The target is an addiction module toxin of the RelE/StbE family, from Alphaproteobacteria.

Target sequence: MRIRATSSAERDLVGIRRYISVDNPRAAQRVVGRIRSSAMRLVDQPEIGRPGERDGTREWVVSGLPYIIVYRVDWTRAEIVLLNVFHGAQDR

Starting nanobody, numbered sequentially rather than by an antibody scheme: EVQLQASGGGLVQAGGSLRLSCAASRSISSLFFNGWYRQAPGKQRELVASIWSKGRTQYPDSVKGRFAISRDNAENTVYLQMNSLKPEDTAVYYCNTIDDDVDPFWGQGTQVTVSS

This is the structural model for those sequences.
């Protein structure tokens, strides 16, 4: 399976980088990198995330970070589609 | 390389308050993120408060207005003030930190039990 990020997920990651850059610009890039690499876990275990709030979606908590990846599995195309990345304190 | 000690849990009646402490083995002024999480039996661990190095805080709606995270750099300690406690706040509470290399470190849990 392969990973594809929607434009919405990419905008979320840009927003996260900008938010963290206020405190630590170098850590901001590393956090985004950790979110992306955490998503690679979904290639091996596509259904490891909990059922999401929207039908057909799943949520994967990035270990040790306050971020949640919202995704869906497209079995027809063998894709993990990243839909959003939220802070765990945000309601969706 | 950061050791965290969470403490301050206990049994409290609904409507009561508790203050949790998370003491760090090194200066917290060099850490850019601290978080408090909780995990009830049979549930996933969830974030309840976060604070960034410049003092920005975030809370989920379930605790917003009732919980407050703070840092005391002089004491190398992160606090969670929990007010207006409800039975659904019963959980093991964990603190964590993230260093500049974005490596997470976790403390031991402290049990909070809220009776009706």
């Amino acid at each position: 399976m392969r990973i594809r990020a929607t434009s919405s997920a990419e905008r979320d990651l840009v927003g996260i980088r900008r938010y963290i850059s206020v405190d630590n610009p170098r850590a901001a890039q590393r956090v985004v990198g950790r979110i992306r690499s955490s998503a690679m876990r979904l290639v091996d275990q596509p259904e490891i995330g909990r059922p999401g709030e929207r039908d057909g979606t799943r949520e994967w908590v990035v270990s040790g970070l306050p971020y949640i990846i919202v995704y869906r599995v497209d079995w027809t195309r063998a894709e993990i589609v990243l839909l959003n990345v939220f802070h765990g304190a945000q309601d969706r | 390389e950061v050791q965290l000690q969470a403490s301050g849990g206990g049994l409290v009646q609904a409507g009561g308050s508790l203050r949790l402490s998370c003491a760090a083995s090194r200066s917290i002024s060099s850490l850019f993120f601290n978080g408090w999480y909780r995990q009830a039996p049979g549930k996933q661990r969830e974030l309840v408060a976060s604070i960034w190095s410049k003092g920005r805080t975030q809370y989920p709606d379930s605790v917003k207005g009732r919980f407050a995270i703070s840092r005391d750099n002089a004491e190398n300690t992160v606090y969670l003030q929990m007010n207006s406690l409800k039975p659904e706040d019963t959980a093991v509470y964990y603190c964590n930190t993230i260093d500049d290399d974005v490596d997470p470190f976790w403390g031991q849990g402290t049990q909070v039990t809220v009776s009706s």

All structures and changes in binding described here are computed predictions, not measurements.

## Mutant 1: Phe32Lys/Ile98Trp

In the starting nanobody, Phe32 of CDR1 lies against the target's helical residues Ile20, Ala27 and Val31, while Ile98 of CDR3 touches the target's Leu65. Replacing them with lysine and tryptophan lowers predicted affinity, so the starting design stays.

Trp98 reaches the target's Val31, Leu65 and Pro66 and hydrogen-bonds to the Gly64 backbone, but Lys32 contacts only Asn24. The binder's Ser53 and Lys54 also lose hydrogen bonds to target Asp23. A charged side chain probably suits the hydrophobic patch poorly, although the bulky tryptophan could share the blame.

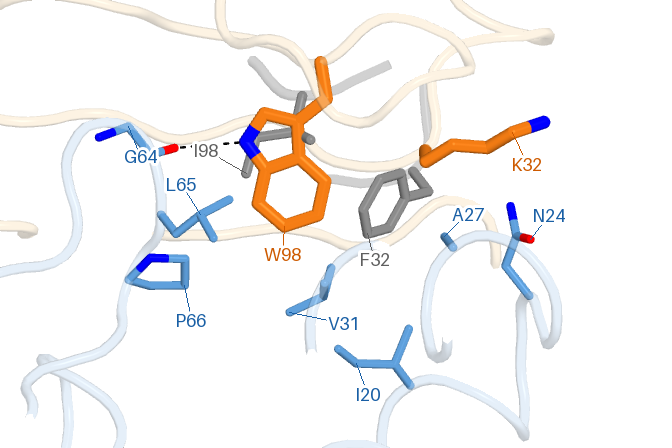
Phe32Lys/Ile98Trp near target Ile20, Asn24, Ala27, Val31 and Gly64 to Pro66, with old side chains in gray, new ones in orange and target residues in blue. These views use one predicted model apiece and draw its polar contacts as dashes; the discussion ignores those that don't recur across predictions.

## Mutant 2: Asp101Phe

Asp101, in CDR3, only grazes the target's Arg30 and Arg34. With phenylalanine here, the design ranks about the same, and the substitution is not kept.

The ring rests against Arg30, and the binder's Asp100 gains a backbone hydrogen bond to that arginine. Meanwhile, binder Gln58 and Val102 lose their packing with target Tyr19 and Ala27, respectively. These gains and losses may simply cancel.

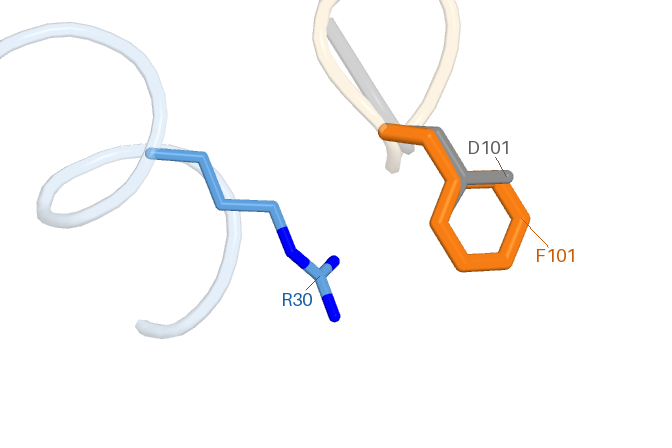
Asp101Phe beside the target's Arg30.

## Mutant 3: Tyr59Ile

Tyr59 sits at the end of CDR2, in marginal contact with Ala89 of a target loop. The isoleucine mutant is predicted to bind more tightly and becomes the best design so far.

Ile59 is just as peripheral to Ala89, so the contacts do not explain the gain. An effect on the nanobody's own local conformation is possible.

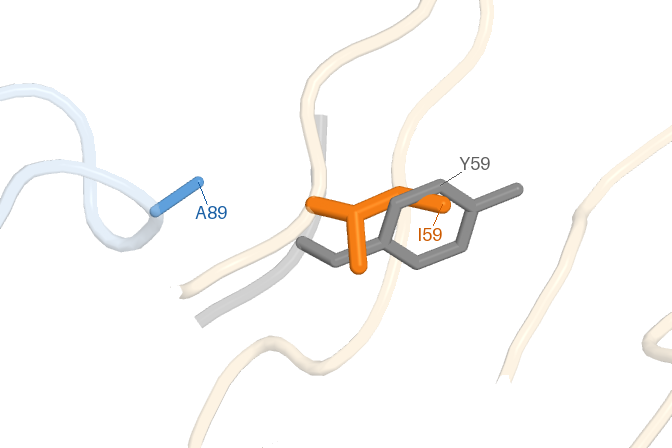
Tyr59Ile beside the target's Ala89.

## Mutant 4: Phe33Gly/Asp103Lys

Phe33 of CDR1 rests on the target's Pro66, and Asp103 of CDR3 forms a salt bridge with the target's Arg34. Changing them to glycine and lysine gives a poorer predicted binder, and neither substitution is carried forward.

Gly33 has no stable contact with the target, and Lys103 merely brushes Arg34. The binder's Leu47 now meets Pro66, but its Ser53 and Lys54 lose hydrogen bonds to target Asp23 and Val22, respectively. Stripping a ring from the proline and placing a positive charge near an arginine are both plausible costs, and this mutant cannot separate them.

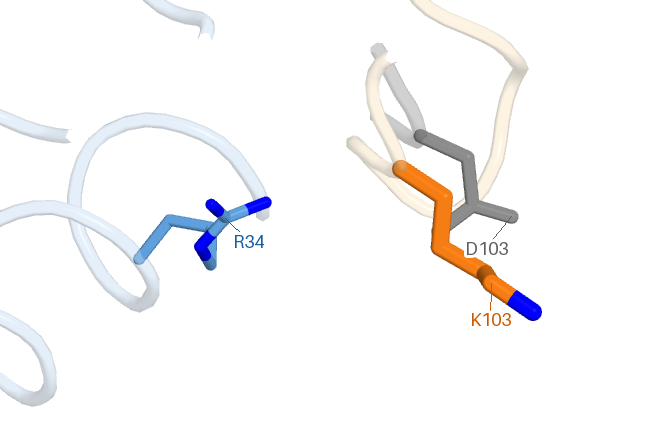
Asp103Lys beside the target's Arg34.

## Mutant 5: Arg56Ser/Ile59Val

Arg56 of CDR2 lies along the target's Tyr19 and Val22, hydrogen-bonds to the Tyr19 backbone and makes a salt bridge with Asp23. The binder's Ile59 only skims target Ala89. With serine and valine in their places, the design ranks worse, and both are dropped.

Ser56 hydrogen-bonds to Tyr19 but gives up the packing and the salt bridge, while Val59 remains marginal. The binder gains contacts around target Leu65 and Pro66, yet its Gln44, Ser53 and Lys54 each lose a hydrogen bond. Losing the arginine is the likelier cause, though the valine is not excluded.

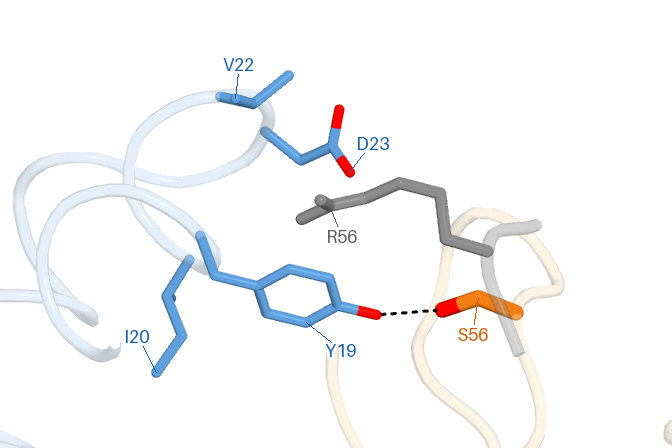
Arg56Ser near the target's Tyr19, Ile20, Val22 and Asp23.

## Mutant 6: Phe33Tyr

This substitution adds a hydroxyl to the CDR1 ring that sits against the target's Pro66. Predicted affinity is essentially unchanged, so the best design so far keeps its phenylalanine.

Tyr33 makes the same contact with the proline. Elsewhere, binder Asp100 gains a backbone hydrogen bond to target Arg30, and binder Val102 leaves target Ala27. The ring appears to be the useful part, with the hydroxyl simply tolerated.

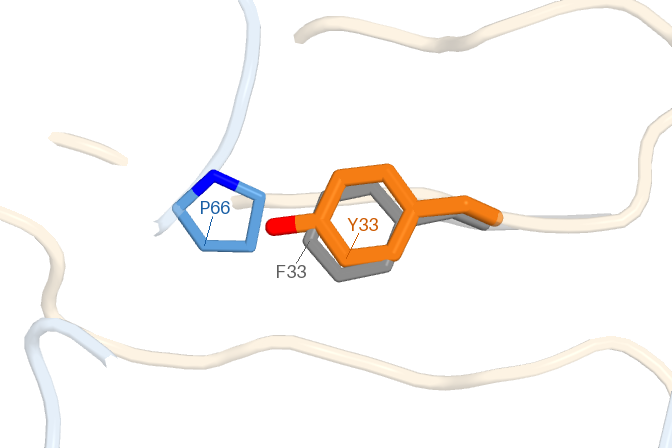
Phe33Tyr beside the target's Pro66.

## Mutant 7: Asp101Phe

This CDR3 substitution returns on the Ile59 background, where the model shows Asp101 in a salt bridge with the target's Arg30. Again the ranking holds level, and the aspartate stays.

Phe101 lies against Arg30, and binder Asp100 and Val102 change contacts just as in the previous mutant. An arginine can pair with a carboxylate or offer its flat guanidinium and aliphatic stem to a ring, which may be why either residue serves.

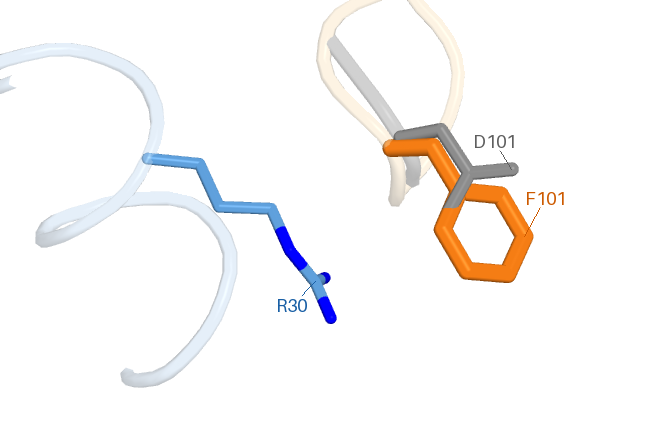
Asp101Phe on the Ile59 background, beside the target's Arg30.

## Mutant 8: Arg56Tyr

Here Arg56 alone is changed, replacing the CDR2 side chain that engages the target's Tyr19, Val22 and Asp23. By the model, the tyrosine mutant is less likely to bind, and it is set aside.

Tyr56 retains only packing with Tyr19. The binder's Tyr37 gains a hydrogen bond to the backbone of target Leu65, but its Gln44, Ser53 and Gln58 lose interactions with Arg50, Asp23 and Tyr19, respectively. As with serine, the salt bridge is gone, suggesting that a positive charge near Asp23 matters.

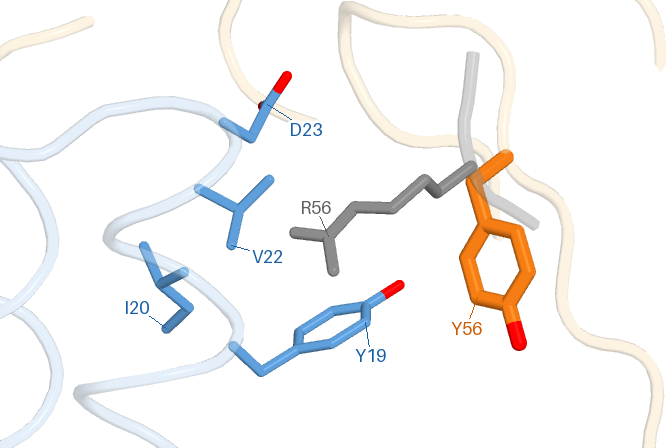
Arg56Tyr near the target's Tyr19, Ile20, Val22 and Asp23.

## Mutant 9: Ser50Asp

Ser50, in CDR2, makes only slight contact with His87 on a target strand. On changing it to aspartate, predicted affinity rises, and this mutant becomes the best design so far.

Asp50 hydrogen-bonds to His87, probably because the longer side chain brings a good acceptor within reach of the imidazole. The binder also gains packing of Leu47 with target Pro66 and of Lys54 with Val22, plus a hydrogen bond from Gln58 to Tyr19. Its Val102 loses contact with target Ala27.

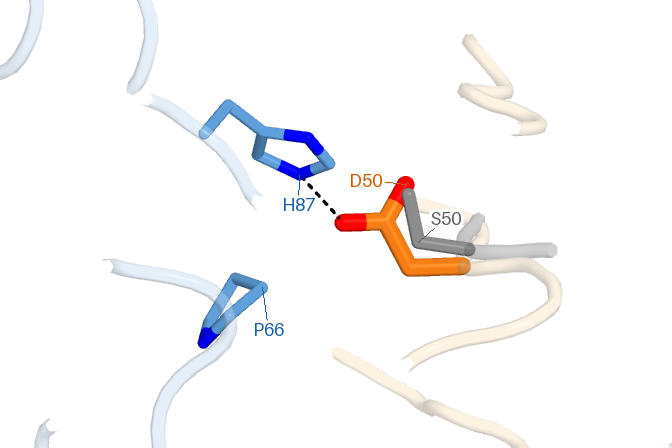
Ser50Asp near the target's Pro66 and His87.

## Mutant 10: Phe32Val/Val102Phe

Phe32 of CDR1 now touches the target's Ile20, Asn24 and Ala27. Val102 of CDR3 nestles among target Arg30, Val31, Arg34 and Leu65, with a backbone hydrogen bond to Arg34. When the two residues are swapped, predicted affinity falls sharply, and the swap is discarded.

Val32 hardly reaches Asn24 and Ala27. Phe102 contacts Ala27, Arg30 and Val31 but loses Leu65 and Arg34. Binder Asp101 gains a backbone hydrogen bond to Arg30, while Trp52, Lys54 and Asp100 all lose contacts. Bulk apparently cannot be moved freely between these loops, although either substitution could dominate the result.

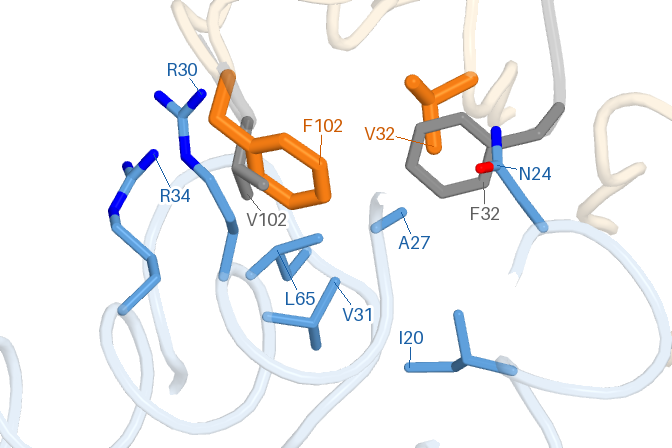
Phe32Val/Val102Phe near the target's Ile20, Asn24, Ala27, Arg30, Val31, Arg34 and Leu65.

## Mutant 11: Asn96Ser/Pro104Ala

These CDR3 residues both meet the target's Gly64, Asn96 through a hydrogen bond to its backbone and Pro104 through packing. The serine and alanine mutant is predicted to bind more weakly and is not kept.

Ala104 still touches Gly64, but Ser96 loses the hydrogen bond. The binder's Phe32 also lets go of target Ile20 and Asn24, and its Lys54 of Val22. Serine may be too short, or removing the proline may loosen CDR3.

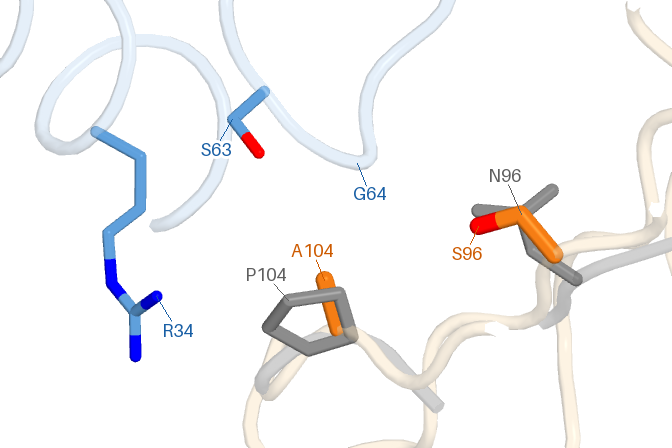
Asn96Ser/Pro104Ala near the target's Arg34, Ser63 and Gly64.

## Mutant 12: Asp100Asn

Asp100 of CDR3 hydrogen-bonds to the target's Asn24 and, through its backbone, to Arg30. Its neutral counterpart, asparagine, ranks about equally and is not adopted.

Asn100 keeps the backbone bond but loses the one to Asn24, and binder Gln58 loses its hydrogen bond to target Tyr19. Neither the negative charge nor the Asn24 bond seems essential.

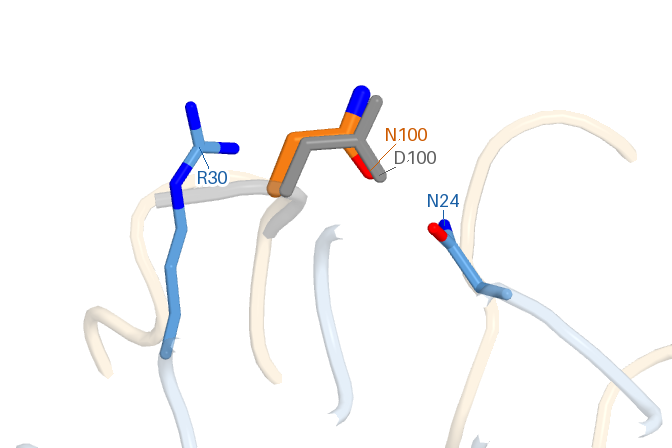
Asp100Asn near the target's Asn24 and Arg30.

## Mutant 13: Asp100Val

The same aspartate, with its bonds to target Asn24 and Arg30, is now changed to valine. This design ranks worse, so Asp100 remains.

Val100 makes neither hydrogen bond and only brushes Arg30, while binder Phe32 loses contact with target Ile20. Since asparagine is tolerated, the lost backbone bond is the more telling difference. A β-branched, nonpolar residue may disfavor the loop shape that supports it.

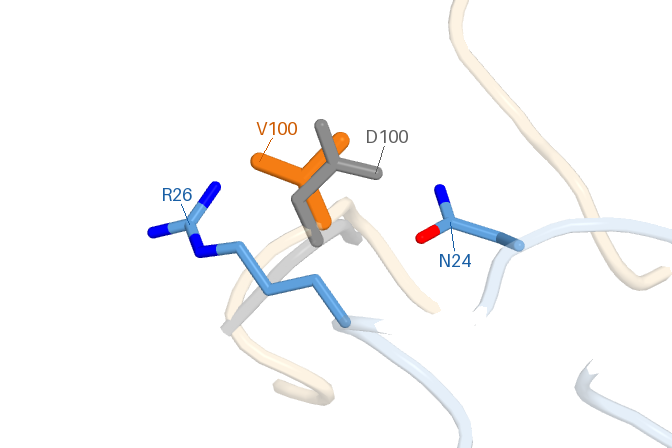
Asp100Val near the target's Asn24 and Arg26.

## Mutant 14: Phe32Leu/Phe33Tyr

Both CDR1 phenylalanines change together, Phe32 against the target's Ile20, Asn24 and Ala27, and Phe33 against its Pro66. The result is a better predicted binder, which takes over as the best design so far.

Leu32 contacts only Ala27, and Tyr33 stays on Pro66. The binder's Val102 regains target Ala27 but gives up packing with Arg34 and Leu65, and its Gln58 loses the hydrogen bond to Tyr19. These contacts offer no clear explanation. Phe33Tyr alone made no difference on an earlier background, which hints at the leucine, but Phe32Leu is not tested by itself.

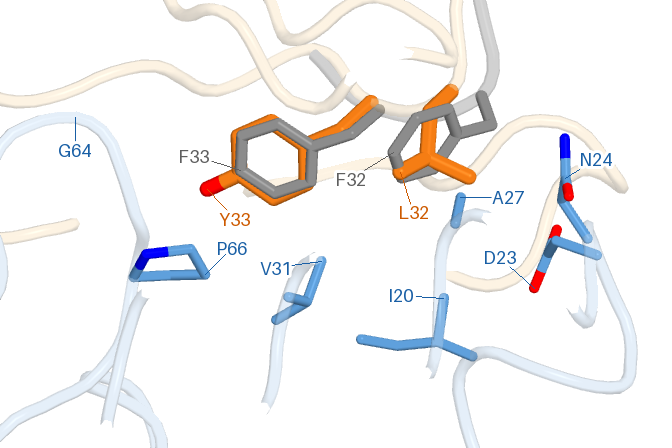
Phe32Leu/Phe33Tyr near the target's Ile20, Asp23, Asn24, Ala27, Val31, Gly64 and Pro66.

## Mutant 15: Lys54Arg/Asp103Val

Lys54 of CDR2 touches the target's Asp23 and makes a backbone hydrogen bond to it, while Asp103 of CDR3 pairs with the target's Arg34. Arginine and valine leave predicted affinity about where it was, and neither is retained.

Arg54 preserves the Asp23 interactions and adds packing with Val22, whereas Val103 only grazes Arg34. Either the salt bridge contributes little, or the arginine's added contact makes up for it.

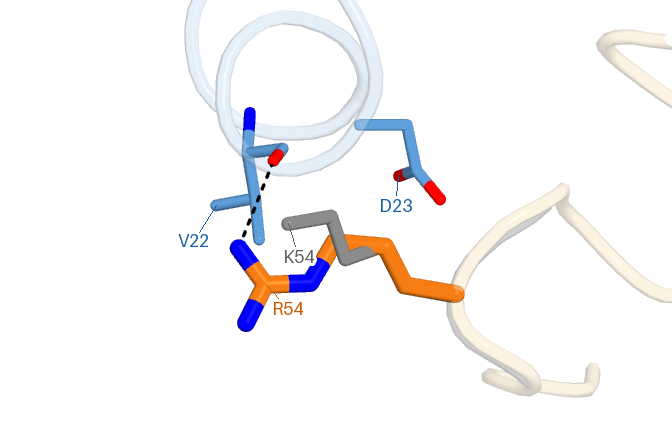
Lys54Arg near the target's Val22 and Asp23.

## Mutant 16: Leu32Ala

Leu32, the CDR1 residue resting on the target's Ala27, is shortened to alanine. The model finds this mutant less likely to bind, so leucine stays.

Ala32 scarcely reaches Asn24 and Ala27. Binder Trp52 and Val102 pick up contacts with target Asp23 and Leu65, respectively, but Ser53 loses its hydrogen bonds to Asp23. Position 32 seems to need enough hydrophobic bulk to meet the helix, perhaps also helping to hold CDR2 in place.

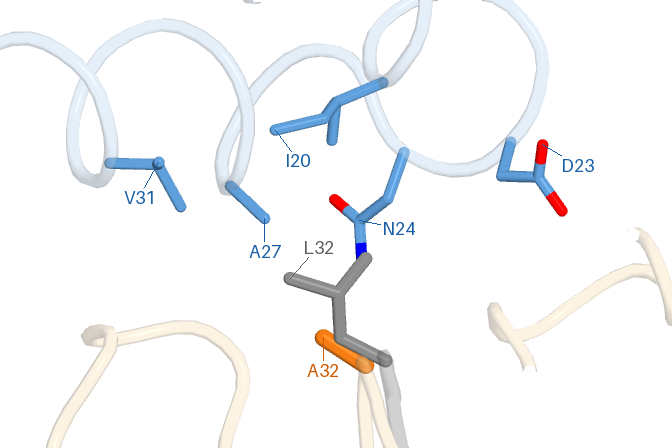
Leu32Ala near the target's Ile20, Asp23, Asn24, Ala27 and Val31.

## Mutant 17: Arg56Phe

Arg56 in CDR2 still lies along the target's Tyr19 and Val22, bonded to the Tyr19 backbone and paired with Asp23. With phenylalanine there, the design is predicted to bind much more weakly, and the arginine is kept.

Phe56 preserves the packing with Tyr19 and Val22 but makes neither polar interaction. Binder Ser53 loses its backbone bond to Asp23 and Gln58 its packing with Tyr19, while Val102 regains packing with target Arg34. Together with the serine and tyrosine mutants, this suggests that neither packing nor a hydroxyl can replace the guanidinium.

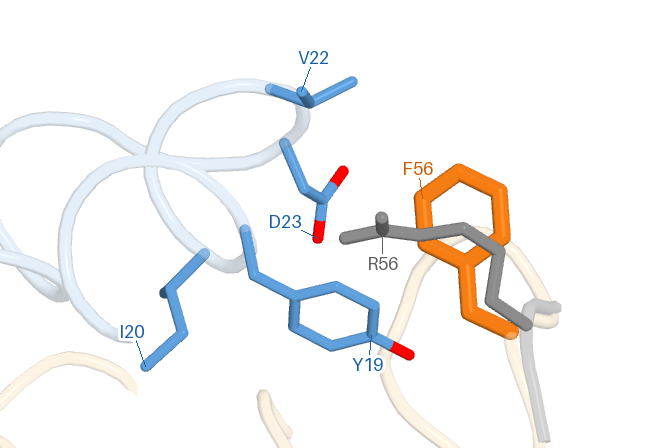
Arg56Phe near the target's Tyr19, Ile20, Val22 and Asp23.

## What the target wants

The best design overall is mutant 14, carrying Phe32Leu/Phe33Tyr/Ser50Asp/Tyr59Ile. It ranks far better than the starting nanobody, and its interface is predicted with confidence.

Final sequence: EVQLQASGGGLVQAGGSLRLSCAASRSISSLLYNGWYRQAPGKQRELVADIWSKGRTQIPDSVKGRFAISRDNAENTVYLQMNSLKPEDTAVYYCNTIDDDVDPFWGQGTQVTVSS

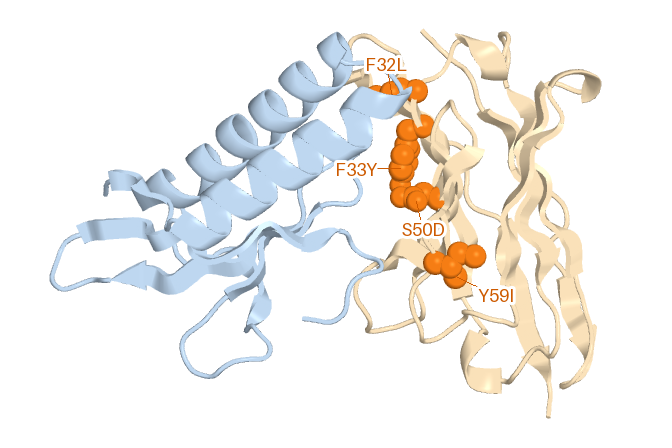
The final complex, with the target in pale blue, the binder in pale orange and the side chains that differ from the start as orange spheres.

The predictions favor a CDR2 that holds the target's Tyr19 to Asp23 stretch. Binder Arg56 is the clearest requirement, since every mutant replacing it ranks worse. Beside it, Trp52 covers target Tyr19 and Ile20, while Ser53 and Lys54 hydrogen-bond to Asp23. Loss of the Ser53 backbone bond recurs among the poorer predicted binders. At the target's His87, the model prefers aspartate to serine at binder position 50, with Gln58 also contributing a hydrogen bond. Isoleucine is favored over tyrosine at 59, for reasons the contacts do not reveal.

In CDR1, the predictions favor a sizable hydrophobic residue at 32, with leucine in the best design, and either phenylalanine or tyrosine at 33 against target Pro66. In CDR3, they favor aspartate or asparagine at 100, and support keeping Val102 against the target helix and Asn96 and Pro104 at Gly64, although these last three were changed only in double mutants. The salt bridges from binder positions 101 and 103 appear more negotiable.

On these predictions, avoid an uncharged residue at 56, alanine at 32 and valine at 100. Lysine or valine at 32, glycine at 33, tryptophan at 98, phenylalanine at 102 and lysine at 103 are also suspect, though each was seen only alongside another substitution.